Biochemist: The target is the S1 motif domain of small ribosomal subunit protein bS1 from Streptococcus pneumoniae: GDVVEGTVKRLTDFGAFVEVLPGIDGLVHVSQISHKRIENPKEALKVGQEVQVKVLEVNADAERVSLSIK

The starting design is a 91-residue minibinder: SNAELEARKERSRILKAGLLEDIPDTIEMAKALFGKFESKEGAEYVAQLERLVRRVERVAADDPKGVFRLYNRFADLILAMDDLLKALEAQ

This is the structural model for those sequences.
Amino acid sequence: GDVVEGTVKRLTDFGAFVEVLPGIDGLVHVSQISHKRIENPKEALKVGQEVQVKVLEVNADAERVSLSIK
Amino acid sequence: SNAELEARKERSRILKAGLLEDIPDTIEMAKALFGKFESKEGAEYVAQLERLVRRVERVAADDPKGVFRLYNRFADLILAMDDLLKALEAQ
Repeated sequence: GDVVEGTVKRLTDFGAFVEVLPGIDGLVHVSQISHKRIENPKEALKVGQEVQVKVLEVNADAERVSLSIK
Repeated sequence: SNAELEARKERSRILKAGLLEDIPDTIEMAKALFGKFESKEGAEYVAQLERLVRRVERVAADDPKGVFRLYNRFADLILAMDDLLKALEAQ
């Protein structure tokens, strides 16, 4: 699992979708964005923001990766 | 190599543990958010999340493809719920 830089593409109340390669994104759950309990991701992140994430798994058939900050 | 396979299995175990932590948290958030709108569609997403966490409980932790498939379903449900919340808020 490598740590890479990704770009926040979409913010939801449940977490952020972060693009690590063109067309390949992953979910970072709100619990992983902050050590503070249950903050809205829109308060901590902005679309277009660069973040560092750990890639856990890449699916060759899906344009999806599994990510973790923690 | 064997080392690479074991590393992939360990990442799978980490991913499964994360899902078991995050899905129940997401269920509680979804109940609160959709409860404000009394949305039947929202309640159906909550039910799908409840079914999903049970599938995660049963998947082999050292099965990277199996665990990743469930992670993908979780991500897709979050996108669907986000779309629904935005539509409800626009009413």

Where do they meet?

Structural biologist: Every structure and outcome here is a computer prediction, with nothing measured. Binder helices 1 and 3 cover the target's strands and adjoining loops. The target offers hydrophobic F14, F17, L27 and L56, along with H29 and charged R10, D13, E57 and R64.

Biochemist: What does L to W at binder position 79 do?

Structural biologist: The mutant scores level with the parent sequence, our running best, which stays. On helix 3, tryptophan lies against target R10 and F17 as leucine does, but the backbone hydrogen bond to R10 disappears.

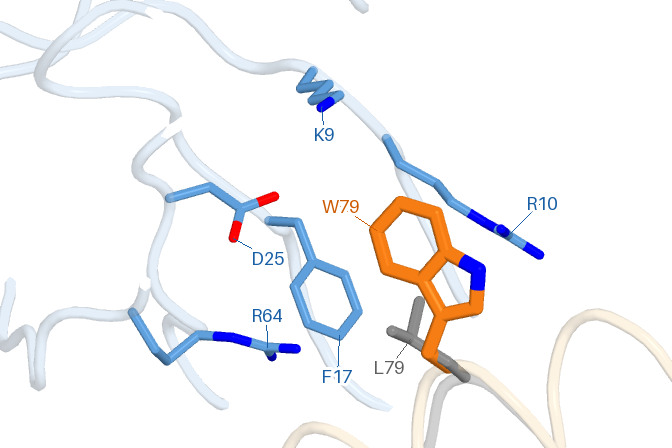
L to W at position 79 near target R10 and F17, with the old side chain gray, the new one orange and target residues blue. Dashes in these pictures mark polar contacts in a single prediction; only those that persist from model to model count as bonds in the text.

Biochemist: And R to H at position 11, on helix 1?

Structural biologist: It scores about the same and is not kept. Histidine preserves the packing and hydrogen bond with target L56 and adds a bond to the G1 backbone, while binder L15 loses touch with L56.

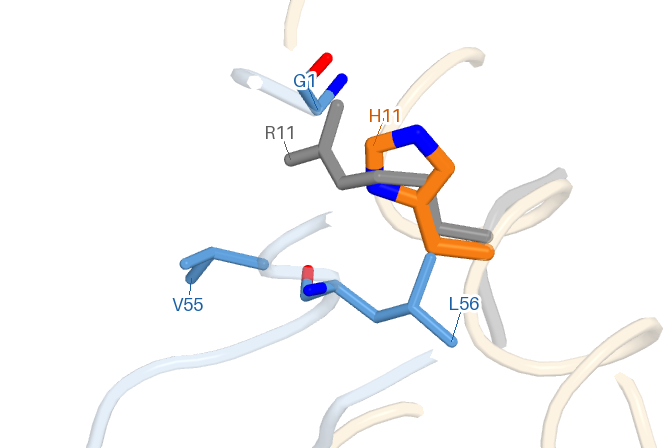
R to H at position 11, with target G1, V55 and L56.

Biochemist: D to H at position 22?

Structural biologist: Another tie, so aspartate stays. Hydrogen bonds to target H29 and S31 survive, and the ring rests against Q32 where aspartate makes a hydrogen bond.

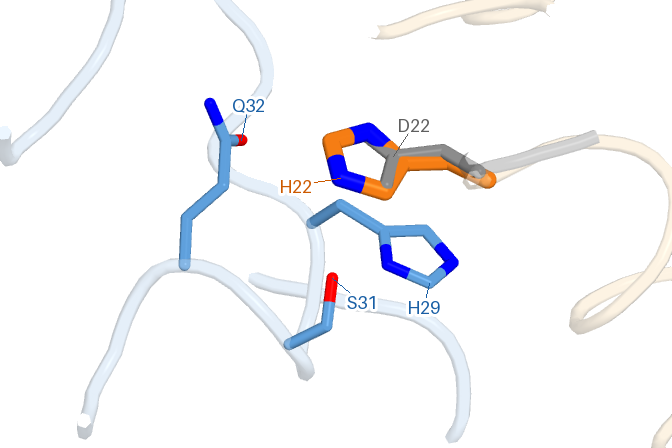
D to H at position 22, with target H29, S31 and Q32.

Biochemist: What about Y to L at position 71, D to E at 82 and D to Q at 83?

Structural biologist: This mutant scores far below the parent sequence. Leucine lacks tyrosine's hydroxyl and loses its hydrogen bonds to the target backbone at L27 and V65. Both aspartates' salt bridges to target R10 also vanish. Either loss could matter, but their shares cannot be separated.

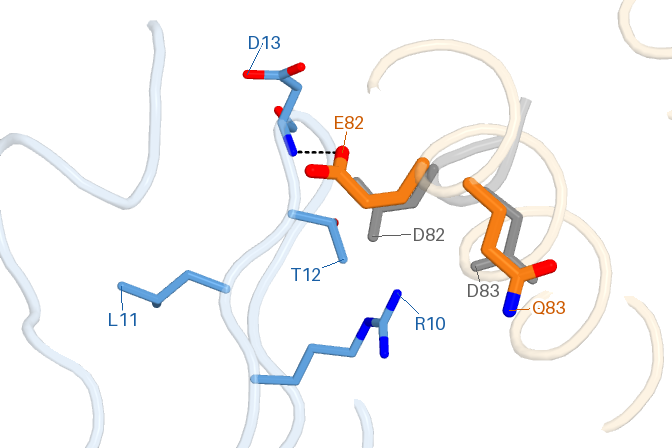
D to E at position 82 and D to Q at 83, with target R10, T12 and D13.

Biochemist: R to Y at position 8, T to L at 26 and L to N at 33?

Structural biologist: Far below again, with no reliable placement of the binder. In the parent sequence, R8 pairs with target E57, T26 touches target F14 and hydrogen-bonds to H29, and L33 lies against target D13 and F14. What replaces those contacts is uncertain.

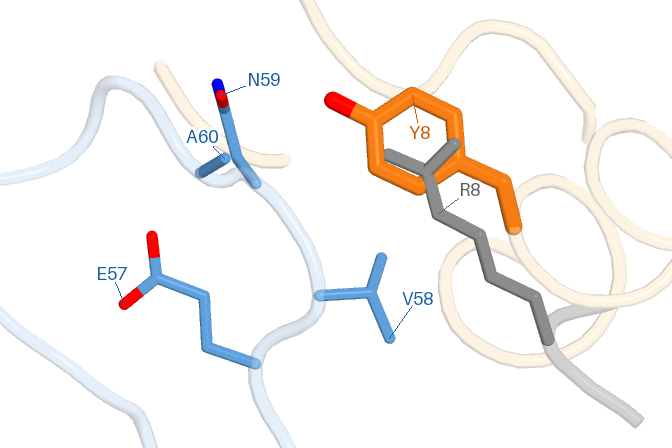
R to Y at position 8, with target E57, V58 and N59.

Biochemist: R to H at position 8, with L to F at 79?

Structural biologist: The pair scores level, and neither is kept. Histidine trades the salt bridge to target E57 for a hydrogen bond and packing. Phenylalanine still meets target R10 and F17 but loses the backbone bond, so aromatic bulk seems to offer little here.

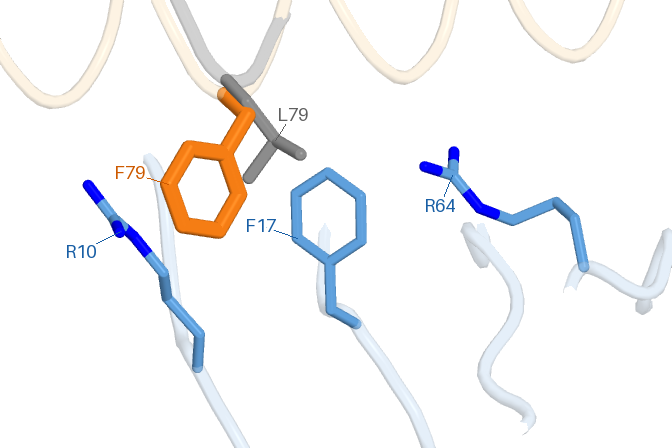
L to F at position 79, with target R10, F17 and R64.

Biochemist: D to Y at position 25, Y to N at 71 and I to E at 78?

Structural biologist: That scores far below the parent sequence, and the modelled complex is unreliable. Originally D25 touches target H29, Y71 bonds to the target backbone, and I78 nestles among target T12, F14, F17 and L27. Burying a charge in that greasy patch is a plausible cause, though not an isolated one.

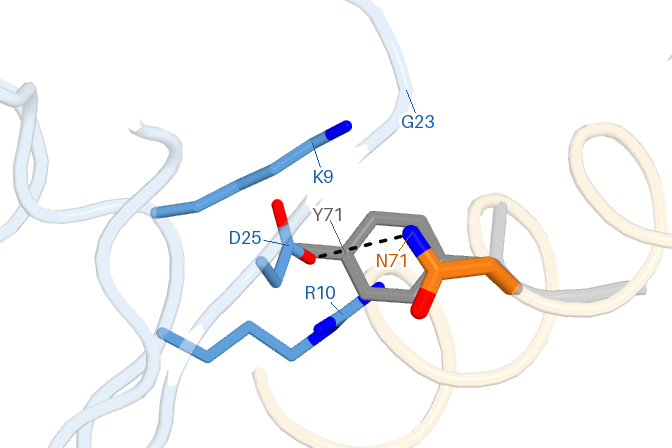
Y to N at position 71, with the old binder overlaid on the new pose and target K9, R10, G23 and D25 drawn.

Biochemist: I to E at position 14?

Structural biologist: It scores slightly above the parent sequence and is carried forward. Isoleucine only grazes target L56. Glutamate packs against it and forms a salt bridge with target K54, so its length and charge probably both suit this spot.

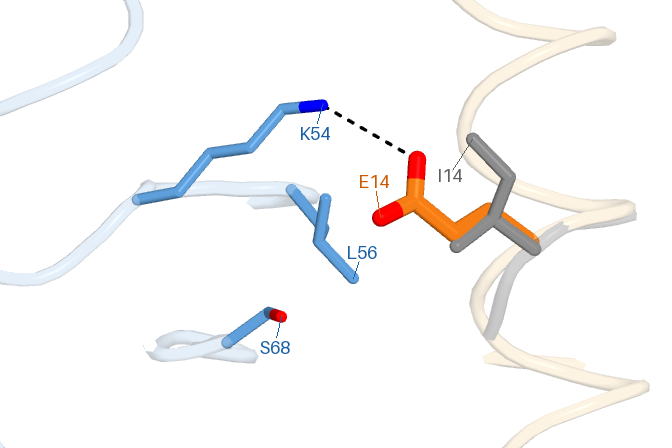
I to E at position 14, with target K54, L56 and S68.

Biochemist: R to N at position 11, plus D to Q at 22?

Structural biologist: This mutant scores above the parent sequence and replaces it. N11 retains arginine's contacts with target L56. Q22 holds on to target H29 but loses the hydrogen bond to S31, and binder L79 loses its bond to target R10. These contacts do not explain the gain.

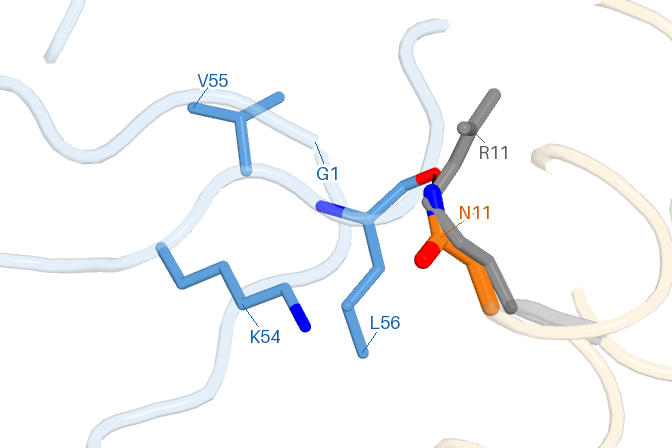
R to N at position 11, with target G1, K54 and L56.

Biochemist: A to E at position 7, G to M at 18 and L to K at 33?

Structural biologist: Together they score slightly above, and all are kept. Two previously idle positions on helix 1 engage: E7 hydrogen-bonds to the backbone of target G1, and M18 touches target S68. K33 keeps leucine's packing and adds a salt bridge to target D13. No single mutation can claim the credit.

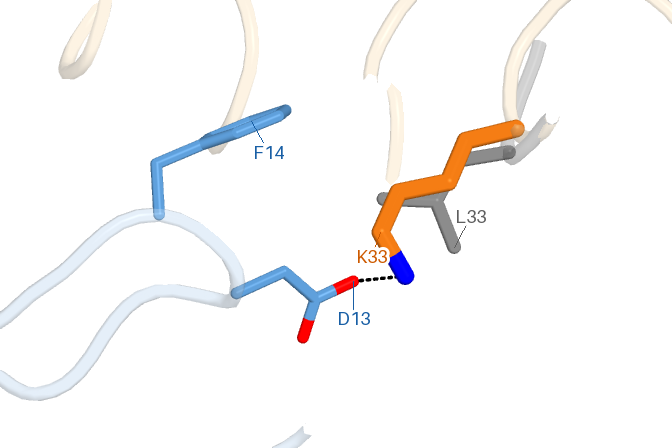
L to K at position 33, with target D13 and F14.

Biochemist: E to Q at position 7, E to L at 14 and D to Y at 76?

Structural biologist: The mutant scores below the parent sequence. Q7 only brushes target G1, L14 keeps target L56 but cannot pair with K54, and Y76 gives up the salt bridge to target R64. Removing acids opposite basic residues is the likely cost.

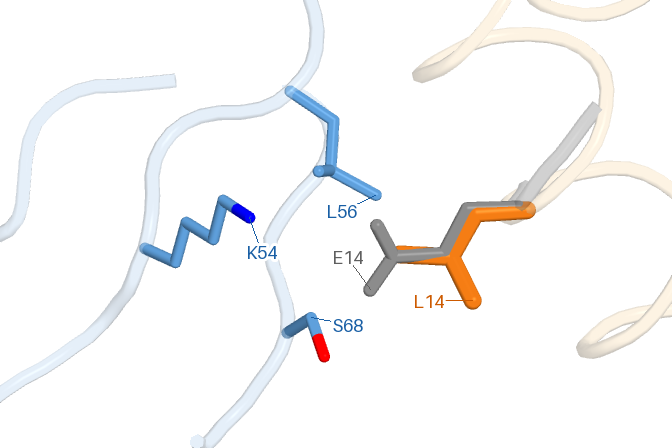
E to L at position 14, with target K54, L56 and S68.

Biochemist: E to S at position 7 alone?

Structural biologist: No real change, so glutamate stays. Serine loses the hydrogen bond to target G1, suggesting that this bond contributes little.

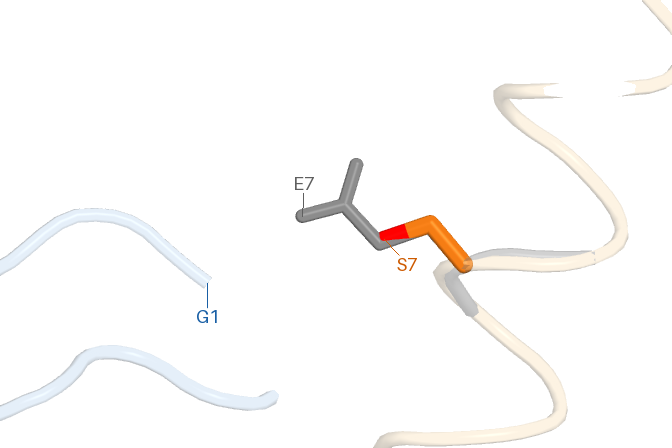
E to S at position 7, with target G1.

Biochemist: L to I at position 85?

Structural biologist: It ties with the parent sequence and is set aside. Both isomers lean on target F14, which seems to accept either shape.

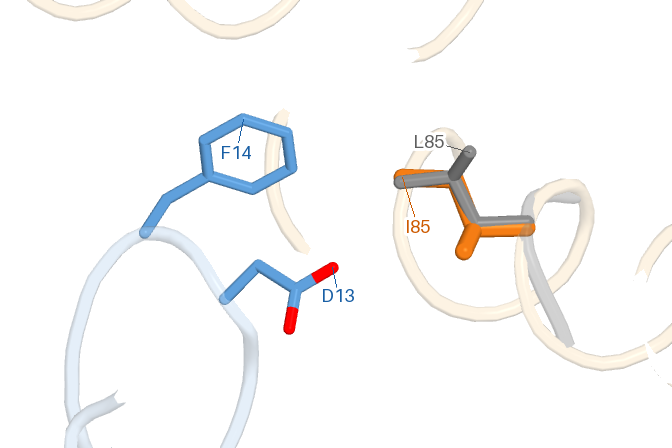
L to I at position 85, with target D13 and F14.

Biochemist: T to L at position 26, M to W at 29 and Y to L at 71?

Structural biologist: This scores far below, without a trustworthy binding arrangement. In the parent sequence, T26 bonds to target H29, M29 fits against target F14 and V30, and Y71 bonds to the target backbone. Crowding or lost hydrogen bonds could be responsible.

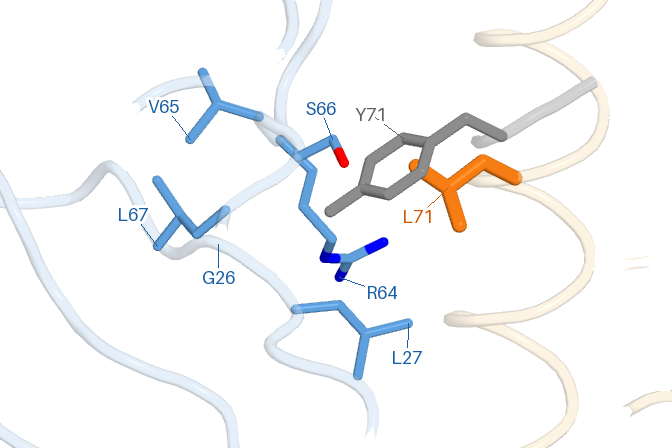
Y to L at position 71, with target L27, R64, V65 and S66.

Biochemist: N to S at position 72?

Structural biologist: Serine scores slightly above and joins the parent sequence. Asparagine packs against target R64 and hydrogen-bonds to it, whereas serine bonds through both side chain and backbone. The smaller residue may let that arginine approach helix 3.

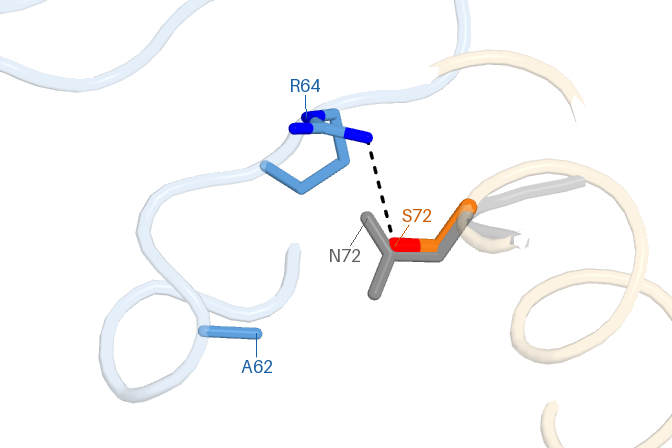
N to S at position 72, with target A62 and R64.

Biochemist: K to R at position 33, with S to A at 72?

Structural biologist: The pair scores below the parent sequence. R33 keeps the salt bridge to target D13 but loses packing against D13 and F14. A72, lacking a hydroxyl, retains only the backbone bond to target R64. Either mutation might account for the drop.

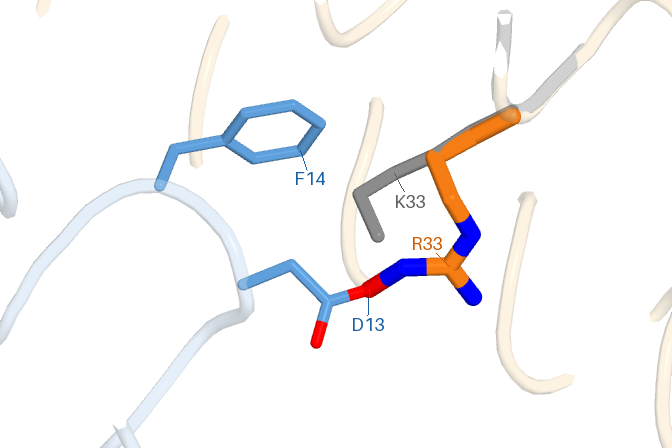
K to R at position 33, with target D13 and F14.

Biochemist: M back to G at position 18?

Structural biologist: It scores level, and methionine stays. The contact with target S68 goes, while binder E14 gains a salt bridge to target K70. Methionine may add little, or the new pairing may compensate.

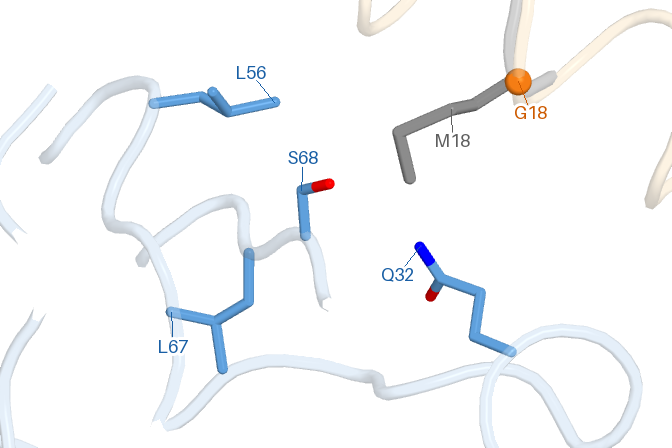
M to G at position 18, with target L56, L67 and S68.

Biochemist: Y to N at position 71 by itself?

Structural biologist: It scores about the same as the parent sequence, which keeps tyrosine. Asparagine loses the bonds to the backbone of target L27 and V65 and hardly reaches the surface. The contacts do not explain this tolerance, but it suggests that accompanying mutations matter in the earlier drops involving position 71.

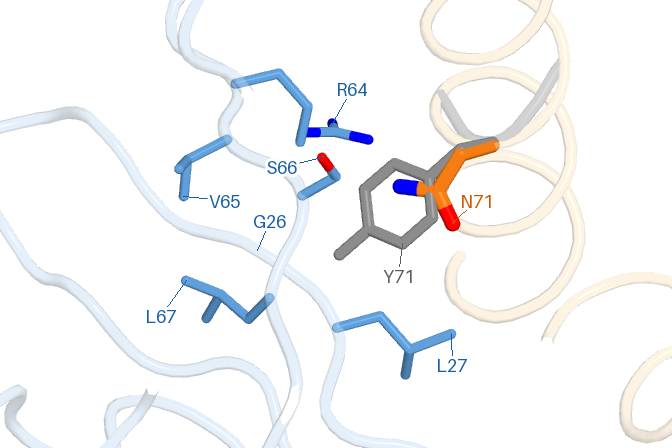
Y to N at position 71, with target L27, R64, V65 and S66.

Biochemist: K to I at position 86?

Structural biologist: The mutant scores level and is not kept. Isoleucine removes a positive charge near target R10 but makes no lasting contact, so that repulsion appears minor.

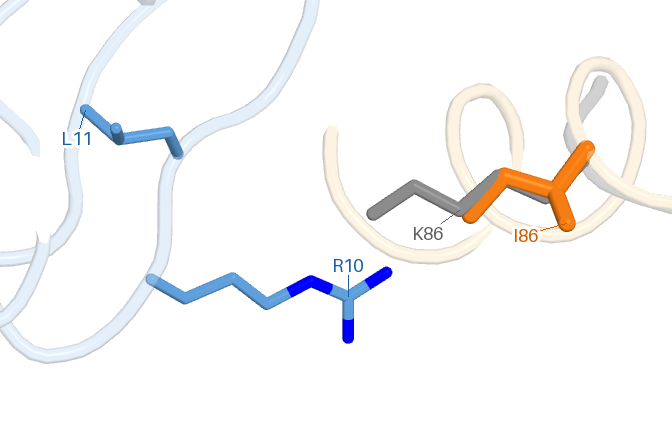
K to I at position 86, with target R10 and L11.

Biochemist: Which design is best overall?

Structural biologist: The one carrying E7, N11, E14, M18, Q22, K33 and S72. It scores far above the start, with a confidently predicted interface: SNAELEERKENSRELKAMLLEQIPDTIEMAKAKFGKFESKEGAEYVAQLERLVRRVERVAADDPKGVFRLYSRFADLILAMDDLLKALEAQ

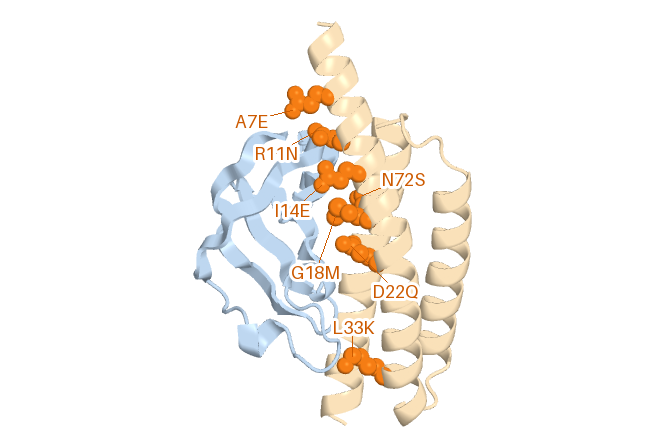
The final complex, with the target pale blue, the binder pale orange and side chains that differ from the start as orange spheres.

Biochemist: So what does this target want from a binder?

Structural biologist: The predictions favor a hydrophobic center, with binder M29, F74, I78, L79, M81 and L85 covering target F14, F17 and L27, and binder L15 and F68 lying near target S66. Around it they favor complementary charges: binder E14 for target K54, D76 for R64, D82 and D83 for R10, and K33 for D13. Small polar residues fit at binder position 72, facing target R64, and probably at 26, facing target H29. Only E14 and S72 show gains in isolation, both slight.

Binder positions 7, 18, 71 and 86 each tolerate losing contacts, so a visible interaction is not necessarily a needed one. The predictions argue against a charge at 78, extra bulk at 26 and 29, and stripping the acids that face basic target residues, though each warning rests on mutations made in combination.